# Designing a nanobody against HypC

A histidine, able both to hydrogen-bond and to pack with its ring, lies among hydrophobic residues on the strands of the target, the bacterial hydrogenase formation protein HypC.

Target sequence: MCLAVPMEITAIHDKIADVEIGGVTRQVRLELIDAAPAVGDYVIVHAGFAIRRLDREDAIETIKLFQEGLNLELL

Starting nanobody: EVQLVESGGGLVQPGRSLTLSCAASGFTIIDYLMGWYRQAPGKQRELVAAILRRNTYYADSVKGRFTISRDNAKNSIYLQMNSLRPEDTALYYCAADDLGYYPGTYWGQGTQVTVSS

Predicted complex (target, then binder):
């Protein structure tokens, strides 16, 4: 089973966002997400696109579950 | 079983148009991230266009010339390719990204588009 971990938007440059989780950084495209996100939002990433925005509090709860279940340091 | 079957490729002269089709079976495309990729000899596969619900993406090299569309009733996506150029010559693949419980990508076998005088 493969679960998508939320990633935090750290910068936005036109239609591309820098995202980060647990020291891992990526660039993702924003053309496929319904509502424009802002820096500090968390997103679910797939195929190089942000596909869904999460409220920060919901994202942090989700990340904490991944940290506990997988013994990872993400926050 | 899950299949993606591309069709509509061929040999055409520059400036002409083609429509590619991709019929999906074994799953319903409505909530998938669907896309067209292409790969020219000696190059990496590149994303050409993608569609998720009401949102679309196009590579800069094809904006204004190519249009992706979806027909949920026929469980198919299309790529309308206008003003074709020799640099559009490639093997075109349909892809479906499962965004659900088991994320993964399904690929078709591809349809060849050749743009040449």
């Amino acid at each position: 089973m493969c679960l998508a971990v939320p990633m935090e938007i750290t910068a936005i440059h036109d239609k591309i966002a820098d995202v980060e989780i647990g020291g891992v950084t990526r660039q993702v495209r924003l053309e496929l997400i319904d509502a424009a996100p802002a820096v500090g939002d968390y997103v679910i990433v797939h195929a190089g696109f942000a596909i869904r925005r999460l409220d920060r509090e919901d994202a942090i709860e989700t990340i904490k579950l991944f940290q506990e279940g997988l013994n990872l340091e993400l926050l | 079983e899950v299949q993606l079957v591309e069709s509509g490729g061929g040999l055409v002269q520059p400036g002409r148009s083609l429509t590619l089709s991709c019929a999906a079976s074994g799953f319903t495309i409505i909530d998938y991230l669907m896309g067209w990729y292409r790969q020219a000899p000696g190059k990496q596969r590149e994303l050409v266009a993608a569609i998720l619900r009401r949102n679309t993406y196009y590579a800069d090299s094809v904006k204004g010339r190519f249009t992706i569309s979806r027909d949920n009733a026929k469980n198919s996506i299309y790529l309308q390719m206008n003003s074709l150029r020799p640099e559009d010559t490639a093997l075109y693949y349909c892809a479906a990204d499962d965004l659900g419980y088991y994320p993964g990508t399904y690929w078709g076998q591809g349809t060849q588009v050749t743009v040449s005088s």

Every structure and outcome here is a computed prediction, with no binding measurement behind it. Numbering is sequential along each chain, and residues belong to the nanobody unless marked as the target's. Each design is compared with the parent sequence, the best so far.

## Design 1

What follows from changing leucine 52 to alanine in CDR2, with proline 103 to isoleucine and glycine 104 to lysine in CDR3?

The design scores below the parent sequence, and no reliable complex is predicted. Leu52 originally rests on target Leu32 and Ile51, Pro103 meets target Cys2, and Gly104 has no stable partner. Lost packing or an altered loop shape could be responsible.

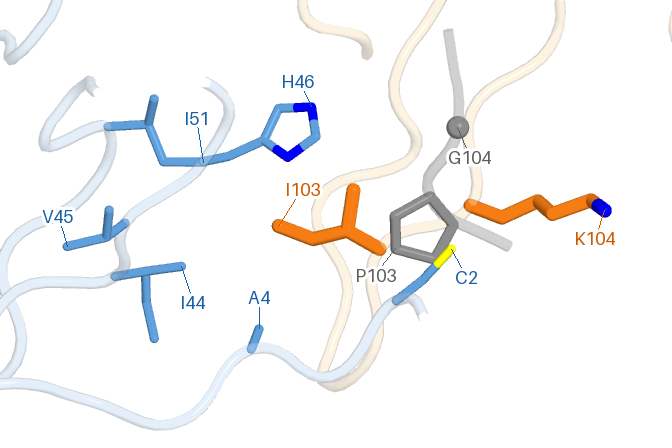
Proline 103 to isoleucine and glycine 104 to lysine near target Cys2 and His46, with old side chains gray, new ones orange and target residues blue. Each close-up shows one of several predicted models, with close polar atoms joined by dashes; the text counts only contacts that most of the models share.

## Design 2

How does tyrosine 57 to isoleucine in CDR2 fare?

The predicted effect is negative. Tyr57 lies against target Arg29, Glu31 and Phe49, whereas the variant cannot be placed with confidence. A short, branched side chain probably cannot span the surface that the ring covers.

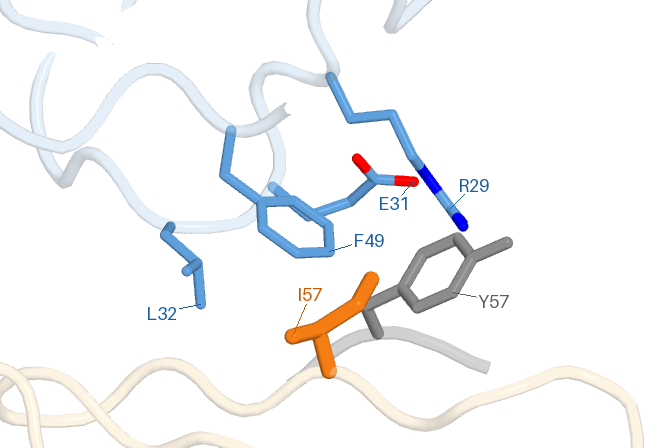
Tyrosine 57 to isoleucine beside target Arg29, Glu31 and Phe49.

## Design 3

What does leucine 33 to serine do in CDR1?

The calculation disfavors it. Leu33 sits against target Leu32, and with serine the docking becomes uncertain. A small polar group likely leaves this hydrophobic spot poorly covered.

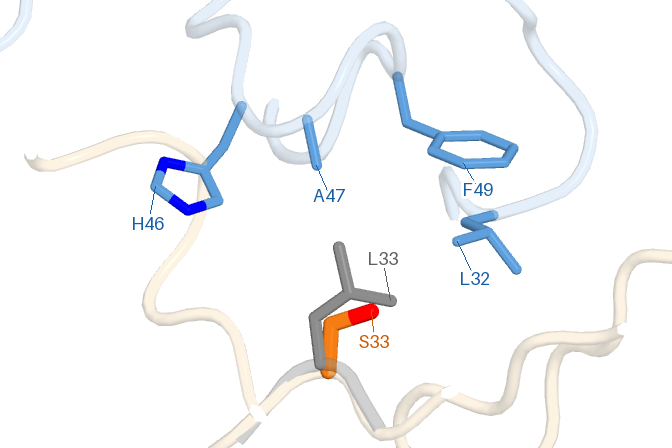
Leucine 33 to serine, overlaid on the parent pose, near target Leu32 and His46.

## Design 4

What happens with asparagine 55 to tyrosine in CDR2?

This design scores below its parent. Asn55 touches target Leu32 and hydrogen-bonds to both that residue's backbone and target Asp34. Tyrosine gives no dependable complex, perhaps because it cannot reproduce the compact amide's two bonds.

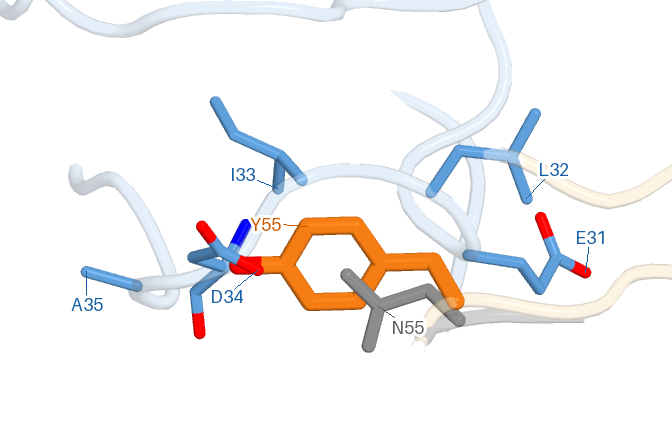
Asparagine 55 to tyrosine, overlaid on the parent pose, near target Leu32 and Asp34.

## Design 5

How does leucine 33 to tryptophan compare?

Its predicted effect is negative. Where leucine meets target Leu32, tryptophan leaves the nanobody without a clear placement. Together with the serine result, this suggests that size matters alongside hydrophobicity.

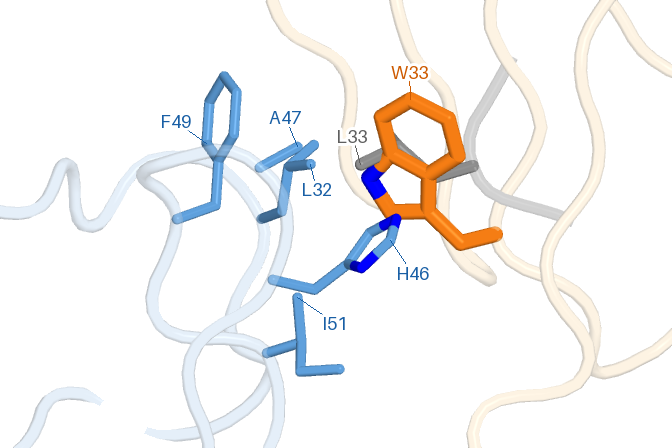
Leucine 33 to tryptophan near target Leu32, His46 and Phe49.

## Design 6

What comes of tyrosine 101 to methionine in CDR3?

It scores about level, and the parent sequence stays. Tyr101 only grazes target Cys2 and methionine finds no lasting contact, so little seems at stake in this pose. Arg53 replaces Arg54 in a salt bridge to target Asp34, and Pro103 leaves target Cys2.

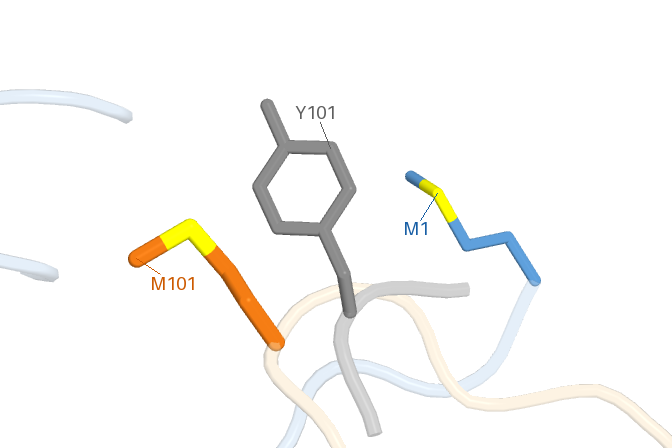
Tyrosine 101 to methionine near target Met1.

## Design 7

What about asparagine 55 to valine?

The change is disfavored, and no trustworthy pose emerges. Valine is close to asparagine in size, but its side chain cannot hydrogen-bond to target Leu32 or Asp34, which points to a need for the amide.

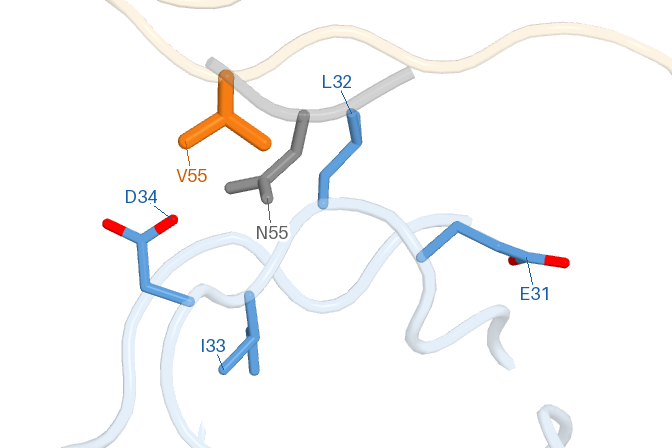
Asparagine 55 to valine beside target Leu32 and Asp34.

## Design 8

What results from isoleucine 29 to valine and isoleucine 30 to serine in CDR1, plus tyrosine 102 to isoleucine in CDR3?

The design scores far above the parent sequence and replaces it. None of the new side chains holds a steady contact, and Tyr102's contact with target Met1 disappears. Elsewhere, Leu33 gains target His46, Pro103 gains target Leu3, and Arg53 forms a salt bridge with target Asp34. The benefit may come indirectly from loops resettling, and no single change can be credited.

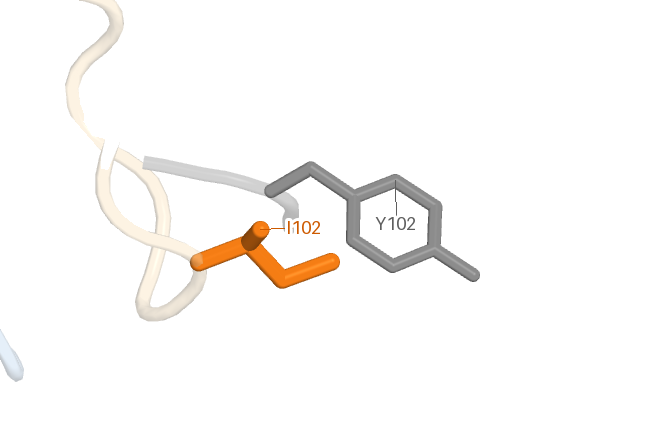
Tyrosine 102 to isoleucine, with the old binder overlaid on the new pose and no target residue close enough to draw.

## Design 9

How does CDR3 respond to leucine 99 to tyrosine, tyrosine 101 to phenylalanine and proline 103 to serine?

The predicted effect is strongly negative. Tyr99 keeps target Ile51 and adds packing and a backbone hydrogen bond at target His46. Position 101, which in the parent covers target Ala4, Thr62 and Phe66, retains packing only with Thr62. Position 103 stops packing against target Cys2 and Leu3. Phe101 and Ser103 make backbone bonds to target Ala4 and Cys2 respectively, but these apparently cannot offset the lost packing.

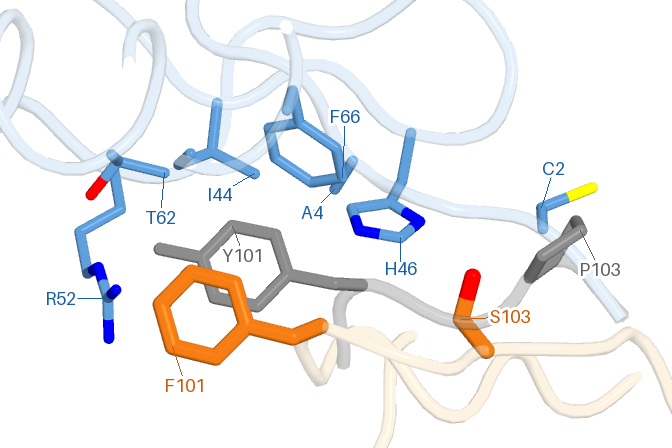
Tyrosine 101 to phenylalanine and proline 103 to serine near target Cys2, Ala4, Thr62 and Phe66.

## Design 10

What if CDR3 instead takes aspartate 97 to tryptophan, leucine 99 to valine and proline 103 to serine?

The calculation strongly disfavors this set. Position 97 trades its hydrogen bond to target His46 for contact with target Ala47, while Val99 still reaches target Ile51. Ser103 again exchanges packing for a backbone bond. Ile102 gains target Leu3, but Tyr101 loses target Phe66. Any of these losses could contribute.

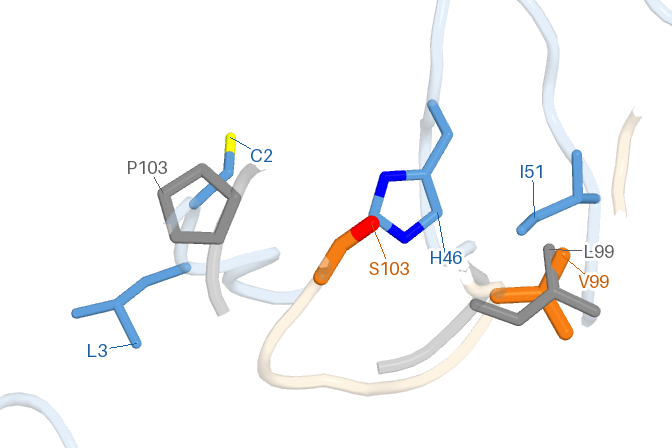
Proline 103 to serine and leucine 99 to valine near target Cys2, Leu3 and Ile51.

## Design 11

How do leucine 33 to phenylalanine, arginine 53 to asparagine and aspartate 98 to alanine, one per CDR, act together?

They score far below the parent sequence, with no reliable complex. In the parent, Leu33 touches target His46, Asp98's backbone bonds to it, and Arg53 pairs with target Asp34. Crowding at position 33 would fit design 5, but the causes are not separated.

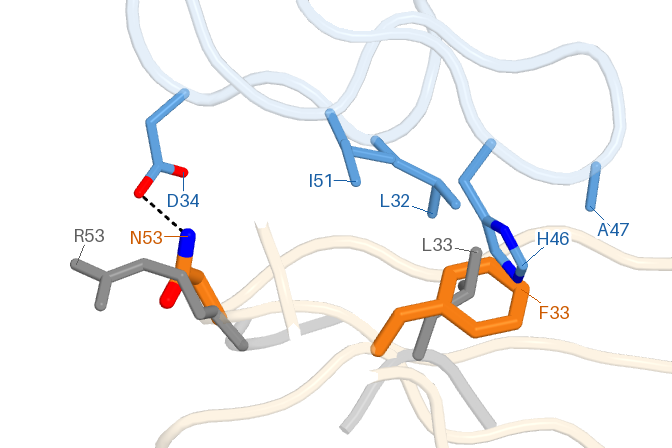
Leucine 33 to phenylalanine and arginine 53 to asparagine near target Leu32, Asp34 and His46.

## Design 12

What follows from arginine 54 to glutamate in CDR2, with glycine 100 to serine and tyrosine 101 to serine in CDR3?

The predicted effect is negative. Gone are Arg54's faint touch on target Asp34, Gly100's backbone bond to target His46, and Tyr101's packing. Leu33 also loses target His46, and Pro103 loses target Leu3. CDR3 seems to loosen, and glutamate may repel target Asp34.

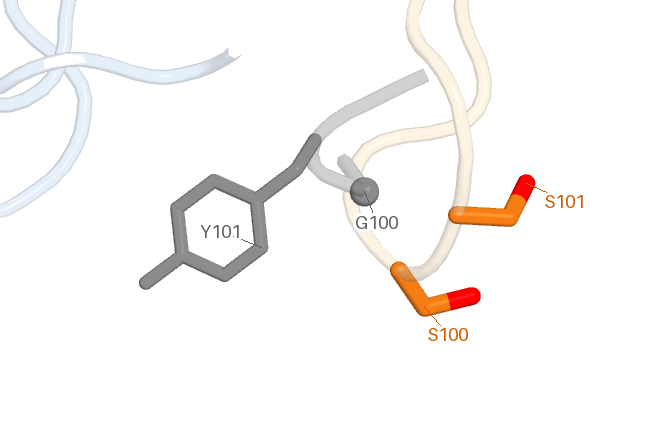
Tyrosine 101 to serine and glycine 100 to serine, with the old binder overlaid on the new pose and no target residue in drawing range.

## Design 13

What does aspartate 97 to tryptophan do alone?

It is strongly disfavored. Aspartate nestles against target His46 and hydrogen-bonds to it, while the variant has no convincing pose. The double ring may be too bulky here.

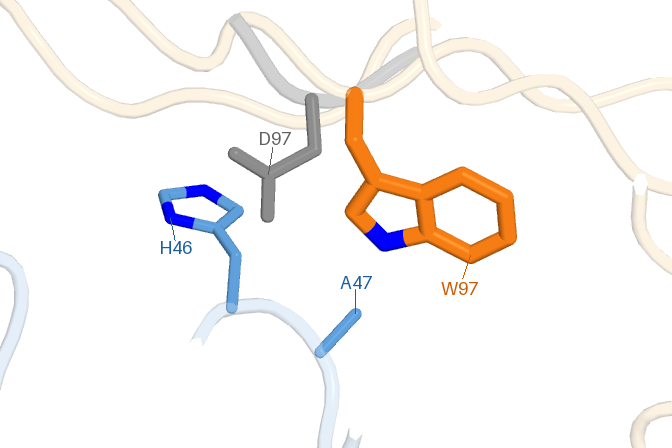
Aspartate 97 to tryptophan beside target His46 and Ala47.

## Design 14

And aspartate 97 to histidine?

This design scores above the parent sequence and is carried forward. His97 leans on target Ala47 and gives up the bond to target His46, with which Leu33 also loses contact. A smaller ring may fit where tryptophan's does not, though the contacts do not explain the gain.

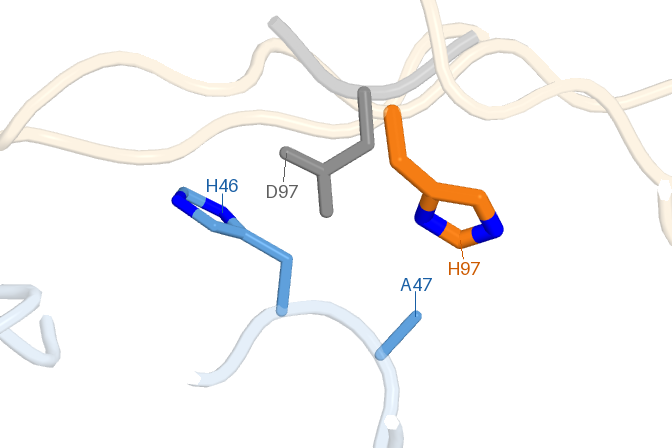
Aspartate 97 to histidine beside target His46 and Ala47.

## Design 15

What comes of arginine 53 to asparagine, histidine 97 to aspartate and glycine 104 to histidine?

The predicted effect is positive, making this the parent sequence. Asp97 recovers its bond to target His46, and Pro103 gains target Ala4. Asn53 merely brushes target Asp34 where arginine forms a salt bridge, and position 104 still lacks a stable partner. The backbones of Asp98 and Leu99 lose bonds to target His46. These mixed shifts identify no clear cause.

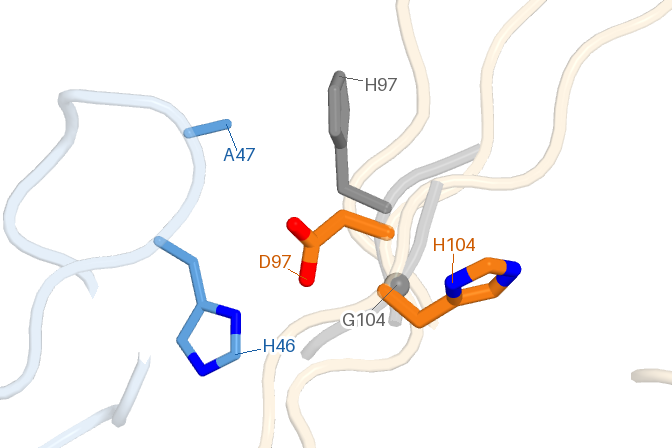
Histidine 97 to aspartate and glycine 104 to histidine, with target His46 and Ala47.

## Design 16

How does aspartate 97 to histidine fare in this background?

The predicted effect is neutral, so aspartate stays. His97 again swaps target His46 for Ala47, the backbone bonds from Asp98 and Leu99 return, and Pro103 leaves target Ala4. The tie suggests that the previous gain comes from position 53, position 104 or both.

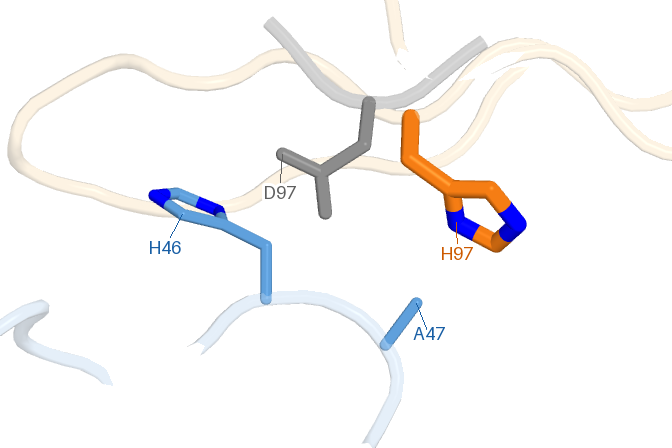
Aspartate 97 to histidine near target His46 and Ala47.

## Design 17

What happens with tyrosine 101 to glycine?

The design scores below its parent. Tyr101 rests on target Phe66 and pairs backbone to backbone with target Ala4, and glycine does neither. Gly100 also loses its bond to target His46, and Pro103 leaves target Leu3 and Ala4. In this pose the tyrosine probably steadies the surrounding loop.

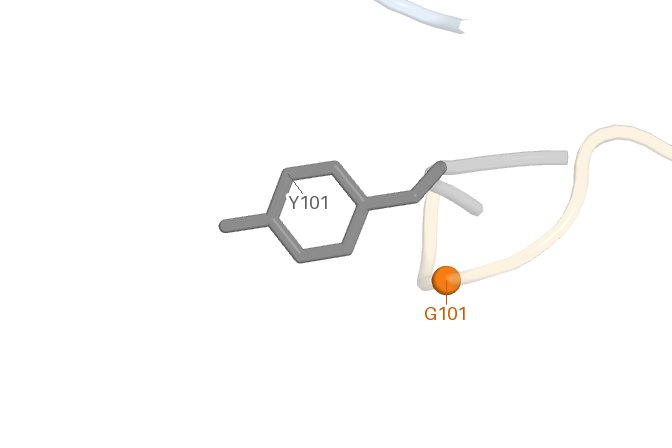
Tyrosine 101 to glycine, with the old binder overlaid on the new pose and no target residue near enough to show.

## Design 18

What results from leucine 33 to phenylalanine, leucine 52 to threonine and asparagine 55 to lysine?

The calculation strongly disfavors the combination and finds no dependable complex. All three original residues touch target Leu32, and they also reach target His46, Ile51 and Asp34 respectively. Altering size, polarity and charge together likely disrupts this cluster.

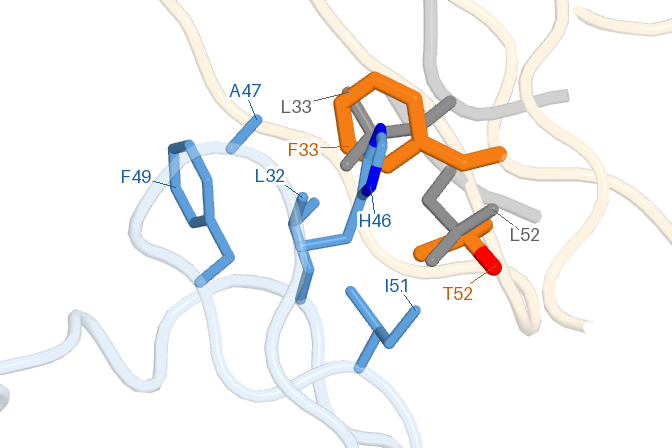
Leucine 33 to phenylalanine and leucine 52 to threonine near target Leu32, His46 and Ile51.

## What HypC wants from a binder

Design 15 is the best overall, scoring far above the start with a confidently predicted interface. It carries isoleucine 29 to valine, isoleucine 30 to serine, arginine 53 to asparagine, tyrosine 102 to isoleucine and glycine 104 to histidine.

Final sequence: EVQLVESGGGLVQPGRSLTLSCAASGFTVSDYLMGWYRQAPGKQRELVAAILNRNTYYADSVKGRFTISRDNAKNSIYLQMNSLRPEDTALYYCAADDLGYIPHTYWGQGTQVTVSS

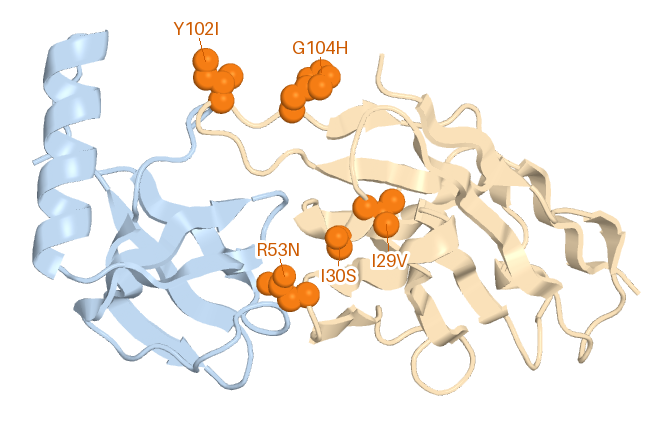
The final complex, with the target pale blue, the binder pale orange and side chains that differ from the start as orange spheres.

Around target Leu32, the predictions favor medium-sized hydrophobic side chains at 33 and, less certainly, 52, with an amide at 55 that also bonds to target Asp34. They favor a broad ring at 57, which joins framework Leu47 on target Phe49.

Near target His46, they favor aspartate or histidine at 97. Leu99 adds packing there, and Gly100 a backbone bond. Tyr101, Ile102 and Pro103 supply aromatic and nonpolar cover for target Leu3, Ala4 and Phe66, although positions 99, 100, 102 and 103 are only changed in combinations.

The calculation argues against serine or tryptophan at 33, tyrosine or valine at 55, isoleucine at 57, tryptophan at 97 and glycine at 101. Designs that trade CDR3 packing for backbone hydrogen bonds to target Cys2 are also disfavored.